A minibinder against a B box-type domain-containing protein from Bdellovibrio

The surface that the binder covers on this B box-type domain-containing protein from Bdellovibrio is made of a short strand, the loops and helices beside it, and the C-terminal end of the chain. It mixes hydrophobic side chains with charged ones and with accessible backbone groups. The binder has 66 residues and three helices, and it presents the loop between its second and third helices to the strand.

Target sequence: MENTNCCVCQKPKANLECGICHEHVCKKCAQFVDEGTFSFYKVIPAPLDKSVFCGPCFDREIAPALEDYEQKMKKAKGISIFMKEDSKLTQMFSRKENAIEIKECDDREELVMRMAFLTVIAGFNALVDVEIKSEKVRPGGKYQYTKWSGKGIPTLVTSSRFL

Starting binder sequence: SERREEIREQAEAARELLARYQEDPDYDLEEAKDFLERAQGRIYFDWDNAIRALRRFADELEEELQ

Predicted structure:
């Protein structure tokens, strides 16, 4: 016989389930994470791919992950990004890593920021041989918008000249 | 030569942008970022990095003209 009481307030008929501990939680006590919160991860790591949590699980696992995500976003804003057209300046940089690629982004600055974020979580501080392309799309024939795609090679730069 | 004239023009443009930021530090962030992308092929997201890069770029260009 399963107890449906909220694991936080103990009131009966708690209809939500914590994404981590799977205890029942009521709508009033639940902590919610919007679907887009961790969207810069290419694959959102568990349990960050869940949207509903009890307070204790949120405080223990989700709140620290939000802080870590924000620190990675800040670090991503500071990485060194070099367009392919300037490959002479980066000839000595390592290009051993597989390229990071993002397709069908609606905003150019977001596209580059997403590539920068993936660079940081891979453990690198620079992105070289960056190519950015755009495509205009007219789904109804009357309005158009731009889709952006890009790629670049993550690398580690230690020279302060390039930082 | 044509190369030296280009360097002089870029240095002047960079210094003009820096002077405008001295008058209004919150103004024209996108213009500085656009200039650096065109002139260096480098992309910056935030103001602190863009201004630091702009100062360094101007210094390097002026040193080359010496």
């Amino acid at each position: 016989m399963e107890n449906t009481n909220c694991c936080v307030c103990q009131k009966p008929k708690a209809n939500l389930e914590c994404g981590i501990c799977h205890e029942h939680v009521c709508k009033k006590c639940a902590q919610f994470v919007d679907e887009g919160t961790f969207s810069f991860y290419k694959v959102i790591p568990a349990p960050l791919d869940k949207s509903v949590f009890c307070g204790p699980c949120f405080d223990r696992e989700i709140a620290p992950a939000l802080e870590d995500y924000e620190q990675k976003m800040k670090k991503a804003k500071g990485i060194s990004i070099f367009m392919k057209e300037d490959s002479k300046l980066t000839q000595m940089f390592s290009r051993k890593e597989n390229a990071i690629e993002i397709k069908e982004c609606d905003d150019r600055e977001e596209l580059v920021m997403r590539m920068a974020f993936l660079t940081v979580i891979a453990g690198f501080n620079a992105l070289v041989d960056v190519e950015i392309k755009s495509e205009k799309v007219r789904p109804g024939g009357k309005y158009q918008y731009t889709k952006w795609s890009g790629k670049g090679i993550p690398t580690l730069v230690t020279s302060s000249r390039f930082l | 030569s044509e190369r030296r004239e280009e360097i002089r023009e870029q240095a002047e443009a960079a210094r003009e942008l820096l002077a405008r930021y001295q008058e209004d530090p919150d103004y024209d962030l996108e213009e500085a970022k656009d200039f650096l992308e065109r002139a260096q092929g480098r992309i910056y997201f935030d103001w602190d990095n863009a201004i630091r890069a702009l100062r360094r770029f101007a210094d390097e260009l002026e040193e080359e003209l010496q």

All structures and effects described here are computed predictions, and none has been checked by experiment. Each design is made from, and compared with, the best one so far, called the template. Mutations are always in the binder.

The first design is E37D/R42Q/I43V. In the template, E37 forms a salt bridge with target R108, and R42 lies against target F82 while hydrogen bonding to the backbone of F162. I43 pairs its backbone with target I81 and rests its side chain on I81, M83 and V112. The modelled interface deteriorates sharply, and the binder has no reliable placement. All three side chains become shorter and may fall short of their partners, but their effects cannot be separated.

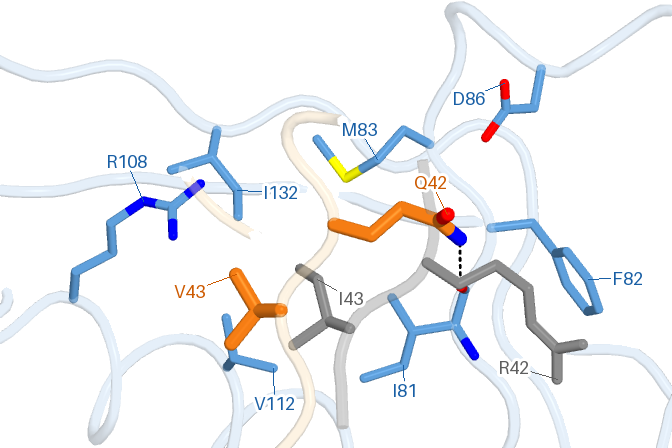
R42Q and I43V near target I81, F82, M83 and V112, with old side chains gray, new ones orange and target residues blue. These views use one predicted model apiece and draw its polar contacts as dashes; a bond that most other predictions lack is treated as absent in the text.

I43P/F45D changes I43 together with its loop neighbor F45, whose ring sits among target K77, I81, E109, V112 and M113. The pair is expected to reduce affinity, and the model settles on no clear binding mode. Proline lacks the amide hydrogen used in backbone pairing, while aspartate would bring a negative charge into a largely nonpolar site beside E109. Either could be responsible.

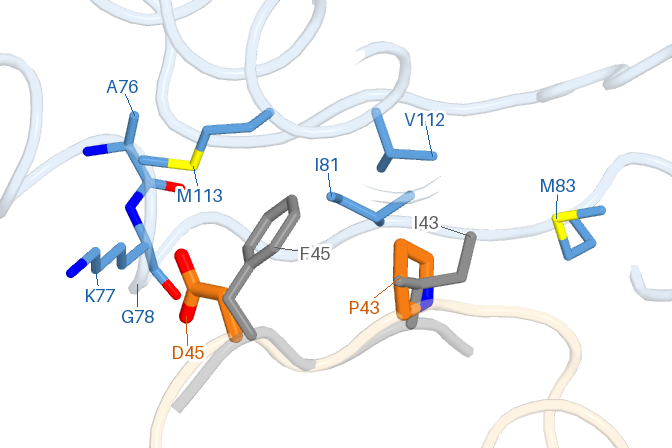
F45D and I43P laid onto the template's pose, near target K77, I81, V112 and M113.

I43P/F45Y alters the same two residues, which share target I81 and V112, this time keeping a ring at 45. A large loss is predicted, with the binder's position left uncertain. An aromatic residue at 45 is evidently not enough to hold the modelled complex when proline occupies 43.

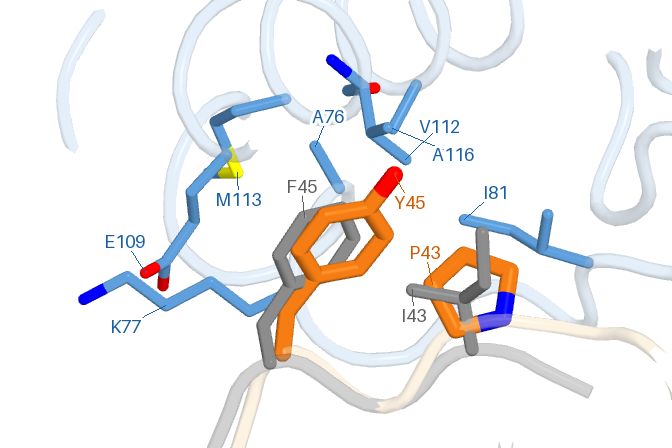
F45Y and I43P superimposed on the template's pose, with target K77, I81, E109 and M113.

R42L/I43V places aliphatic side chains at the two positions that meet target F82 and I81. It is predicted to destabilize the complex greatly, and no dependable contacts emerge. Leucine has neither the reach nor the polar tip of arginine, and valine offers the hydrophobic patch one carbon fewer than isoleucine. The loop may need side chains of a particular length and shape, beyond simple hydrophobicity.

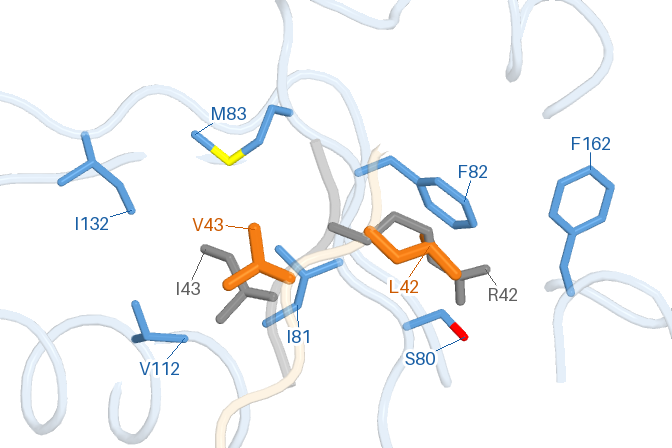
I43V and R42L beside target I81, F82, M83 and F162.

F45Y/R56V adds a hydroxyl to the ring that contacts target I81 and M113, and replaces a third-helix arginine that hydrogen bonds to the backbone of target L163. The combination is expected to hurt. The docking is too uncertain to interpret, and this design alone cannot divide the cost between the two sites.

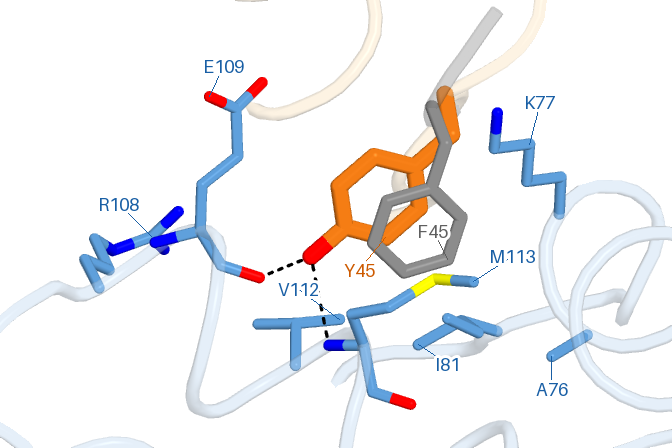
F45Y among target K77, I81, E109, V112 and M113.

F45Y is then made singly, in the same site between the target's strand and the helix bearing V112 and M113. The modelled interface again deteriorates, and the binder finds no convincing position. One hydroxyl is thus sufficient for a predicted loss, perhaps because the site has no room for it or no partner to replace the water it gives up. The preceding result needs no contribution from R56V.

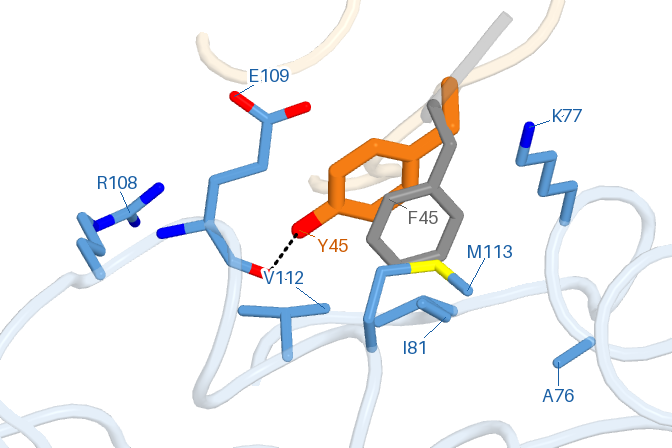
The single mutation F45Y, with target A76, K77, I81 and M113 around it.

E30K/R42F/F45A reverses the charge of E30, which lies close to the like-charged target E109, and replaces both the arginine on target F82 and the ring beside M113. The result is a predicted loss, with no well-defined complex. Lysine might relieve some repulsion, but any such benefit is hidden among the loop changes, one of which removes the entire ring at 45.

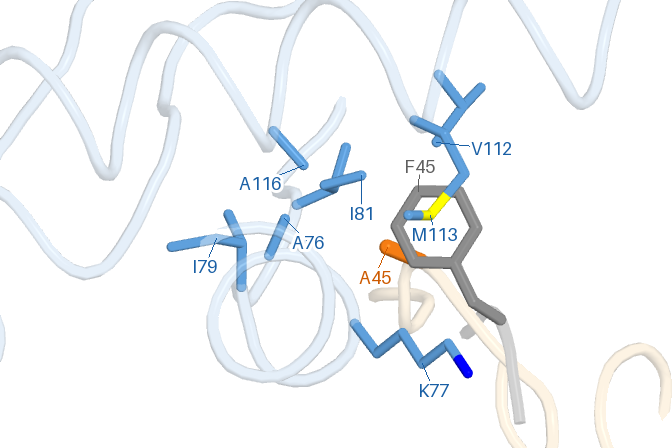
F45A facing target K77, I81, V112 and M113.

R56F on its own exchanges the hydrogen bond to the backbone of target L163 for an aromatic side chain. Predicted affinity is essentially unchanged, and the template is retained. The phenylalanine only grazes target R161. That hydrogen bond appears dispensable, possibly because binder R52 also reaches the L163 backbone.

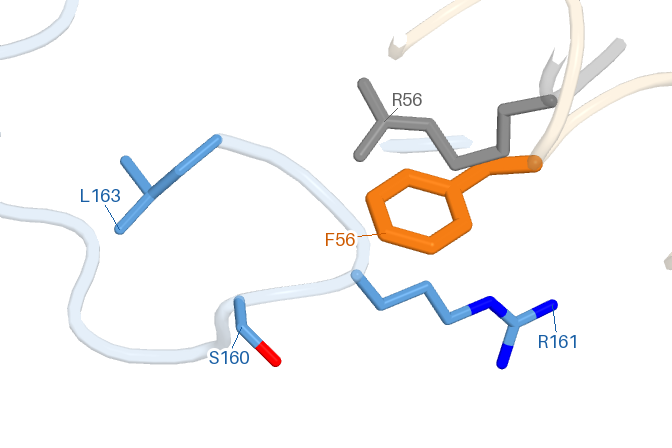
R56F near target S160, R161 and L163.

K33R/G41M/I43M involves the lysine that forms a salt bridge with target E109, the glycine whose backbone hydrogen bonds to target M83 and D86, and the isoleucine on I81. These mutations are predicted to destabilize the complex, and its geometry cannot be trusted. A side chain at 41 may crowd the close backbone approach, and methionine at 43 is more flexible than isoleucine, although neither effect is isolated.

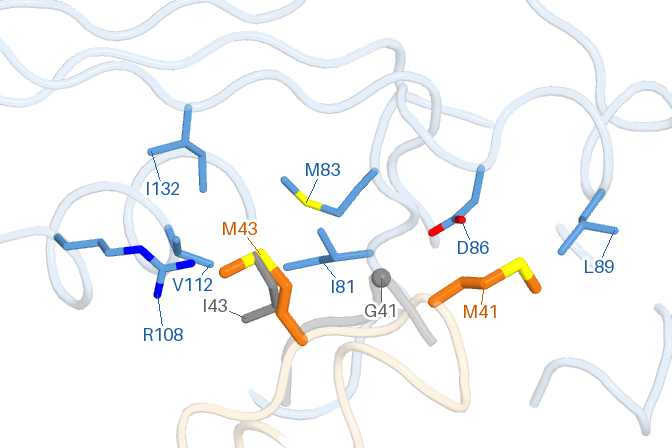
I43M and G41M near target I81, M83, D86 and L89.

E37D alone shortens the acid that pairs with target R108 by one methylene. This is expected to reduce affinity, and the model no longer places the binder with any certainty. The charge is conserved, so its position is the likely issue: a carboxylate held closer to the helix may be partly shielded from water without being well paired.

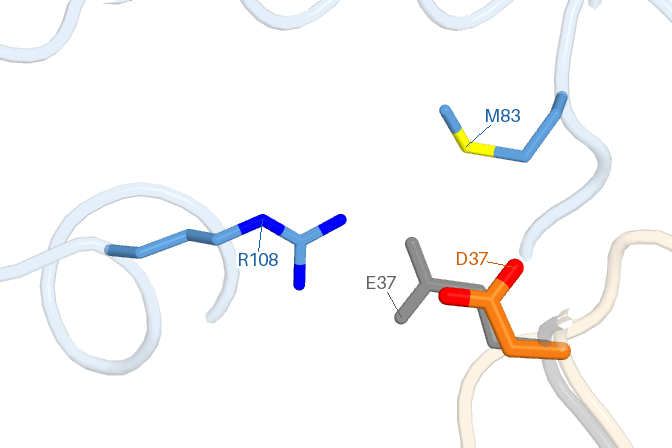
E37D with target M83 and R108.

I43M/F45W puts a longer chain and a larger ring in place of the two residues that cover target I81 and V112. The modelled interface deteriorates, leaving the binding mode unresolved. Both replacements are hydrophobic, which suggests that at least one fits the contour of the patch poorly.

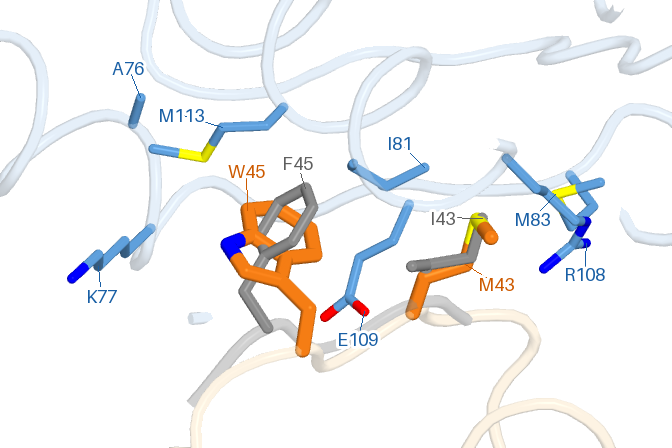
F45W and I43M near target K77, I81, M83 and M113.

R42F is next made by itself, replacing the arginine that lies on target F82 and reaches the backbone of F162. The predicted loss is large, and no credible arrangement of the two chains remains. Although both target residues are aromatic, a third ring does not seem to suit them. The long, flexible arginine can probably lie along this surface with its tip in water, as a rigid phenylalanine cannot.

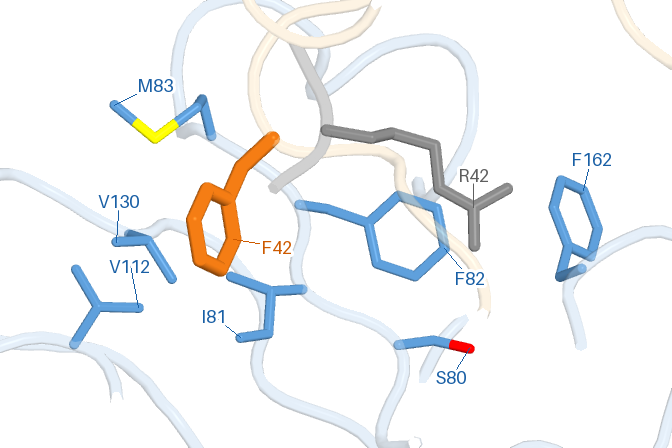
R42F laid onto the template's pose, near target S80, I81, F82 and F162.

A32I enlarges a residue of the second helix that has no persistent contact with the target. The modelled interface is about as good as before, and the mutation is not kept. Isoleucine also stays clear of the target, consistent with the neutral result.

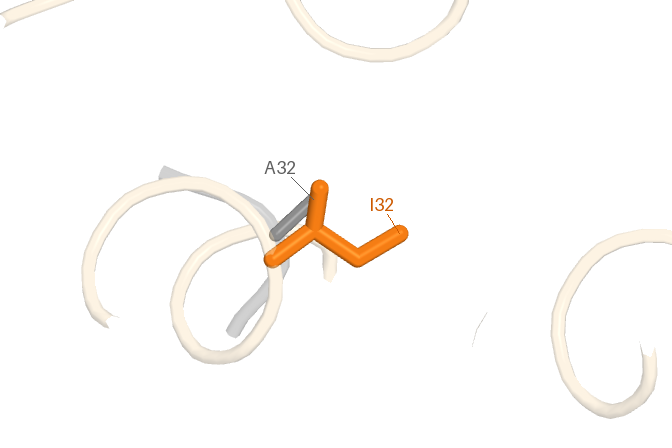
A32I, with no target residue close enough to be drawn.

Y44F/R56F removes the hydroxyl from a loop tyrosine that makes no lasting target contact, and again replaces the arginine bonded to the backbone of target L163. The modelled interface improves greatly, and this design becomes the template. Neither phenylalanine touches the target consistently. Elsewhere, binder Q40 and R42 now rest on target L89, R42 loses its hydrogen bond to F162, and binder R3 comes near the like-charged target K88. Since R56F alone was neutral, Y44F is implicated, either by itself or in concert with it. Lying between I43 and F45, residue 44 may influence how the loop is presented, though its own contacts offer no explanation.

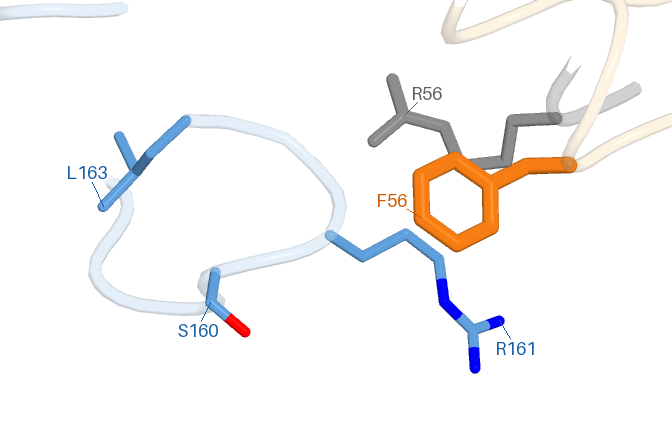
R56F in the Y44F/R56F design, near target S160, R161 and L163.

F57Y adds a hydroxyl to a third-helix residue with no regular partner on the target. No appreciable change in affinity is predicted, and the template stands. The tyrosine remains out of contact, and although binder R3 is no longer close to target K88, this brings no evident benefit.

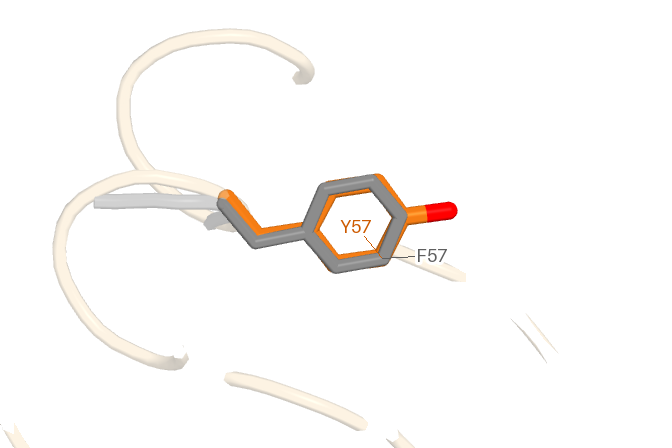
F57Y, which has no target residue near enough to show.

R42F/N49Y replaces R42, which in this template lies on target F82, L89 and F162, and N49, which just brushes target K77 and G78. The pair is expected to hurt badly, and the binder's placement becomes unreliable. R42F alone had a similar effect on the earlier template and could account for this result, so little can be concluded about tyrosine at 49.

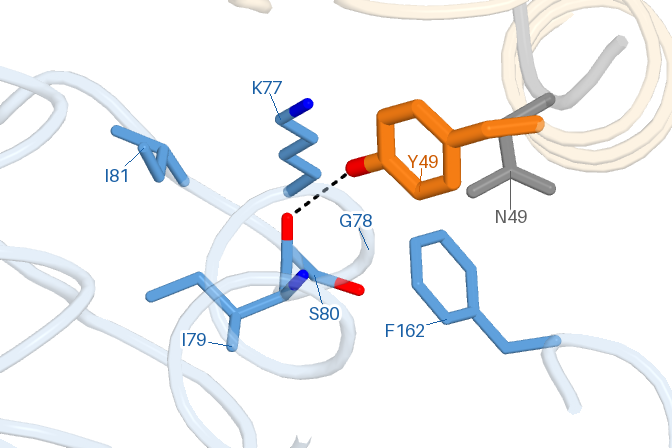
N49Y beside target K77, G78, I79 and S80.

E37D is now tried on the current template, where the glutamate still forms its salt bridge with target R108. It is predicted to reduce affinity severely. Here the complex can be read: aspartate makes only glancing contact with target M83 and R108, and the salt bridge is gone. This supports the idea of a poorly compensated charge next to a hydrophobic side chain.

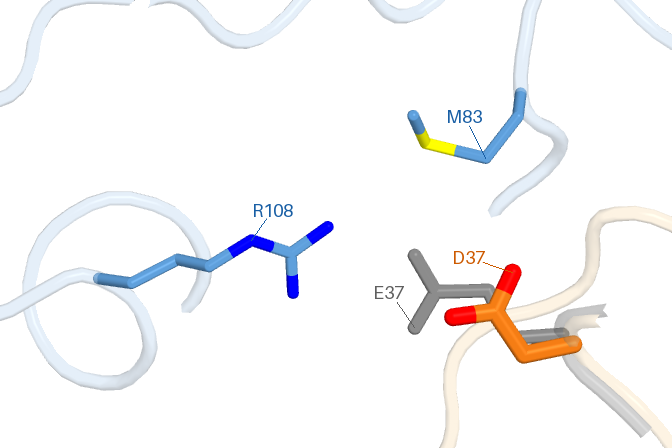
E37D on the Y44F/R56F template, near target M83 and R108.

Q22E/E37L/W47R replaces the same partner of target R108 with leucine, and changes Q22 and W47, neither of which holds a contact with the target. The outcome is a predicted gain, and all three mutations pass into the template. E22 and R47 remain out of contact, while L37 lightly touches target M83. The salt bridge is therefore not essential in the model, and a neutral side chain may avoid the penalty inferred for aspartate. The gain cannot be assigned to leucine, however, since the other two mutations could act through the binder's fold or charge.

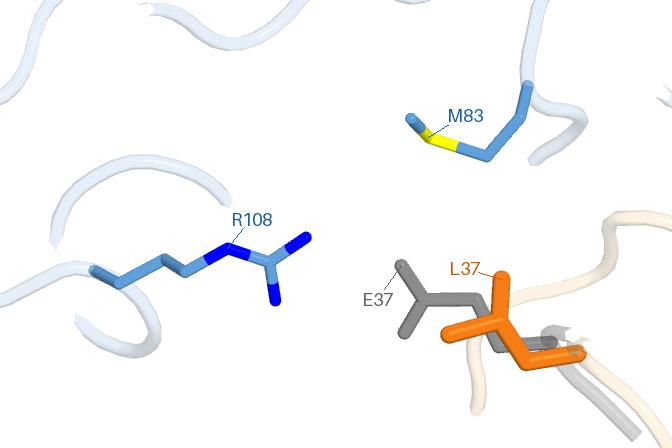
E37L next to target M83 and R108.

N49Q lengthens by one methylene the amide that only skims target K77 and G78. It is expected to enhance affinity and is adopted. Glutamine packs against target G78 and hydrogen bonds to its backbone, and binder F56 now lies on target S160. The extra length probably lets the amide reach a backbone group that asparagine could not engage.

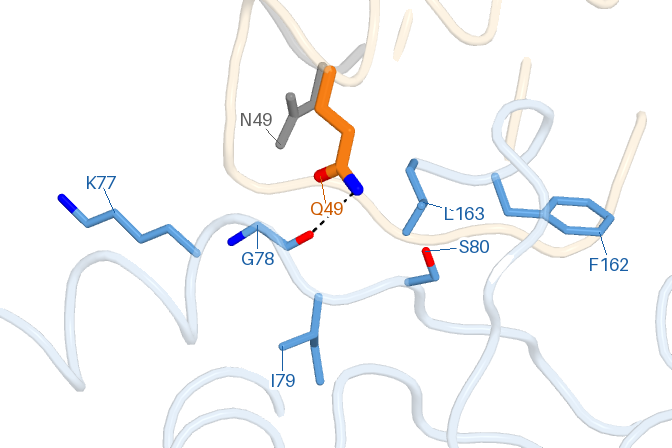
N49Q near target K77, G78, I79 and L163.

This design is the best overall. It carries Q22E/E37L/Y44F/W47R/N49Q/R56F, and its modelled interface is well defined and far better than that of the starting binder.

Final binder sequence: SERREEIREQAEAARELLARYEEDPDYDLEEAKDFLLRAQGRIFFDRDQAIRALRFFADELEEELQ

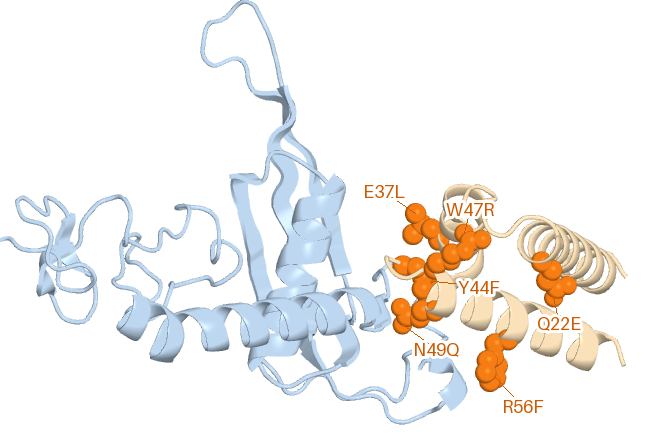
The final complex, with the target pale blue, the binder pale orange and the side chains that differ from the start as orange spheres.

For this target, the predictions favor a loop that pairs with the strand and covers the adjacent hydrophobic patch. Binder G41 and I43 make backbone hydrogen bonds with target M83 and I81. The I43 side chain covers I81, M83 and V112, and F45 fills the site formed by K77, I81, E109, V112 and M113. Position 42 is best left as a long, flexible arginine across target F82 and L89, with binder Q40 also on L89. Phenylalanine at 42 and tyrosine at 45 are each predicted to hurt alone. Every design that altered G41 or I43 also fared worse, although always with other mutations present, so glycine and isoleucine remain the prudent choices.

Around this loop, the models favor phenylalanine at 44, at least alongside F56, and glutamine at 49 to reach the backbone of target G78. The third helix holds the target's C-terminal end, with R52 bonded to the L163 backbone, F56 on S160 and R161, and E60 in a salt bridge with R161. Position 37 accepts glutamate or, together with E22 and R47, leucine, while aspartate is to be avoided. Throughout, side-chain length and shape appear to matter as much as chemical class, since a single methylene or hydroxyl can change the predicted outcome.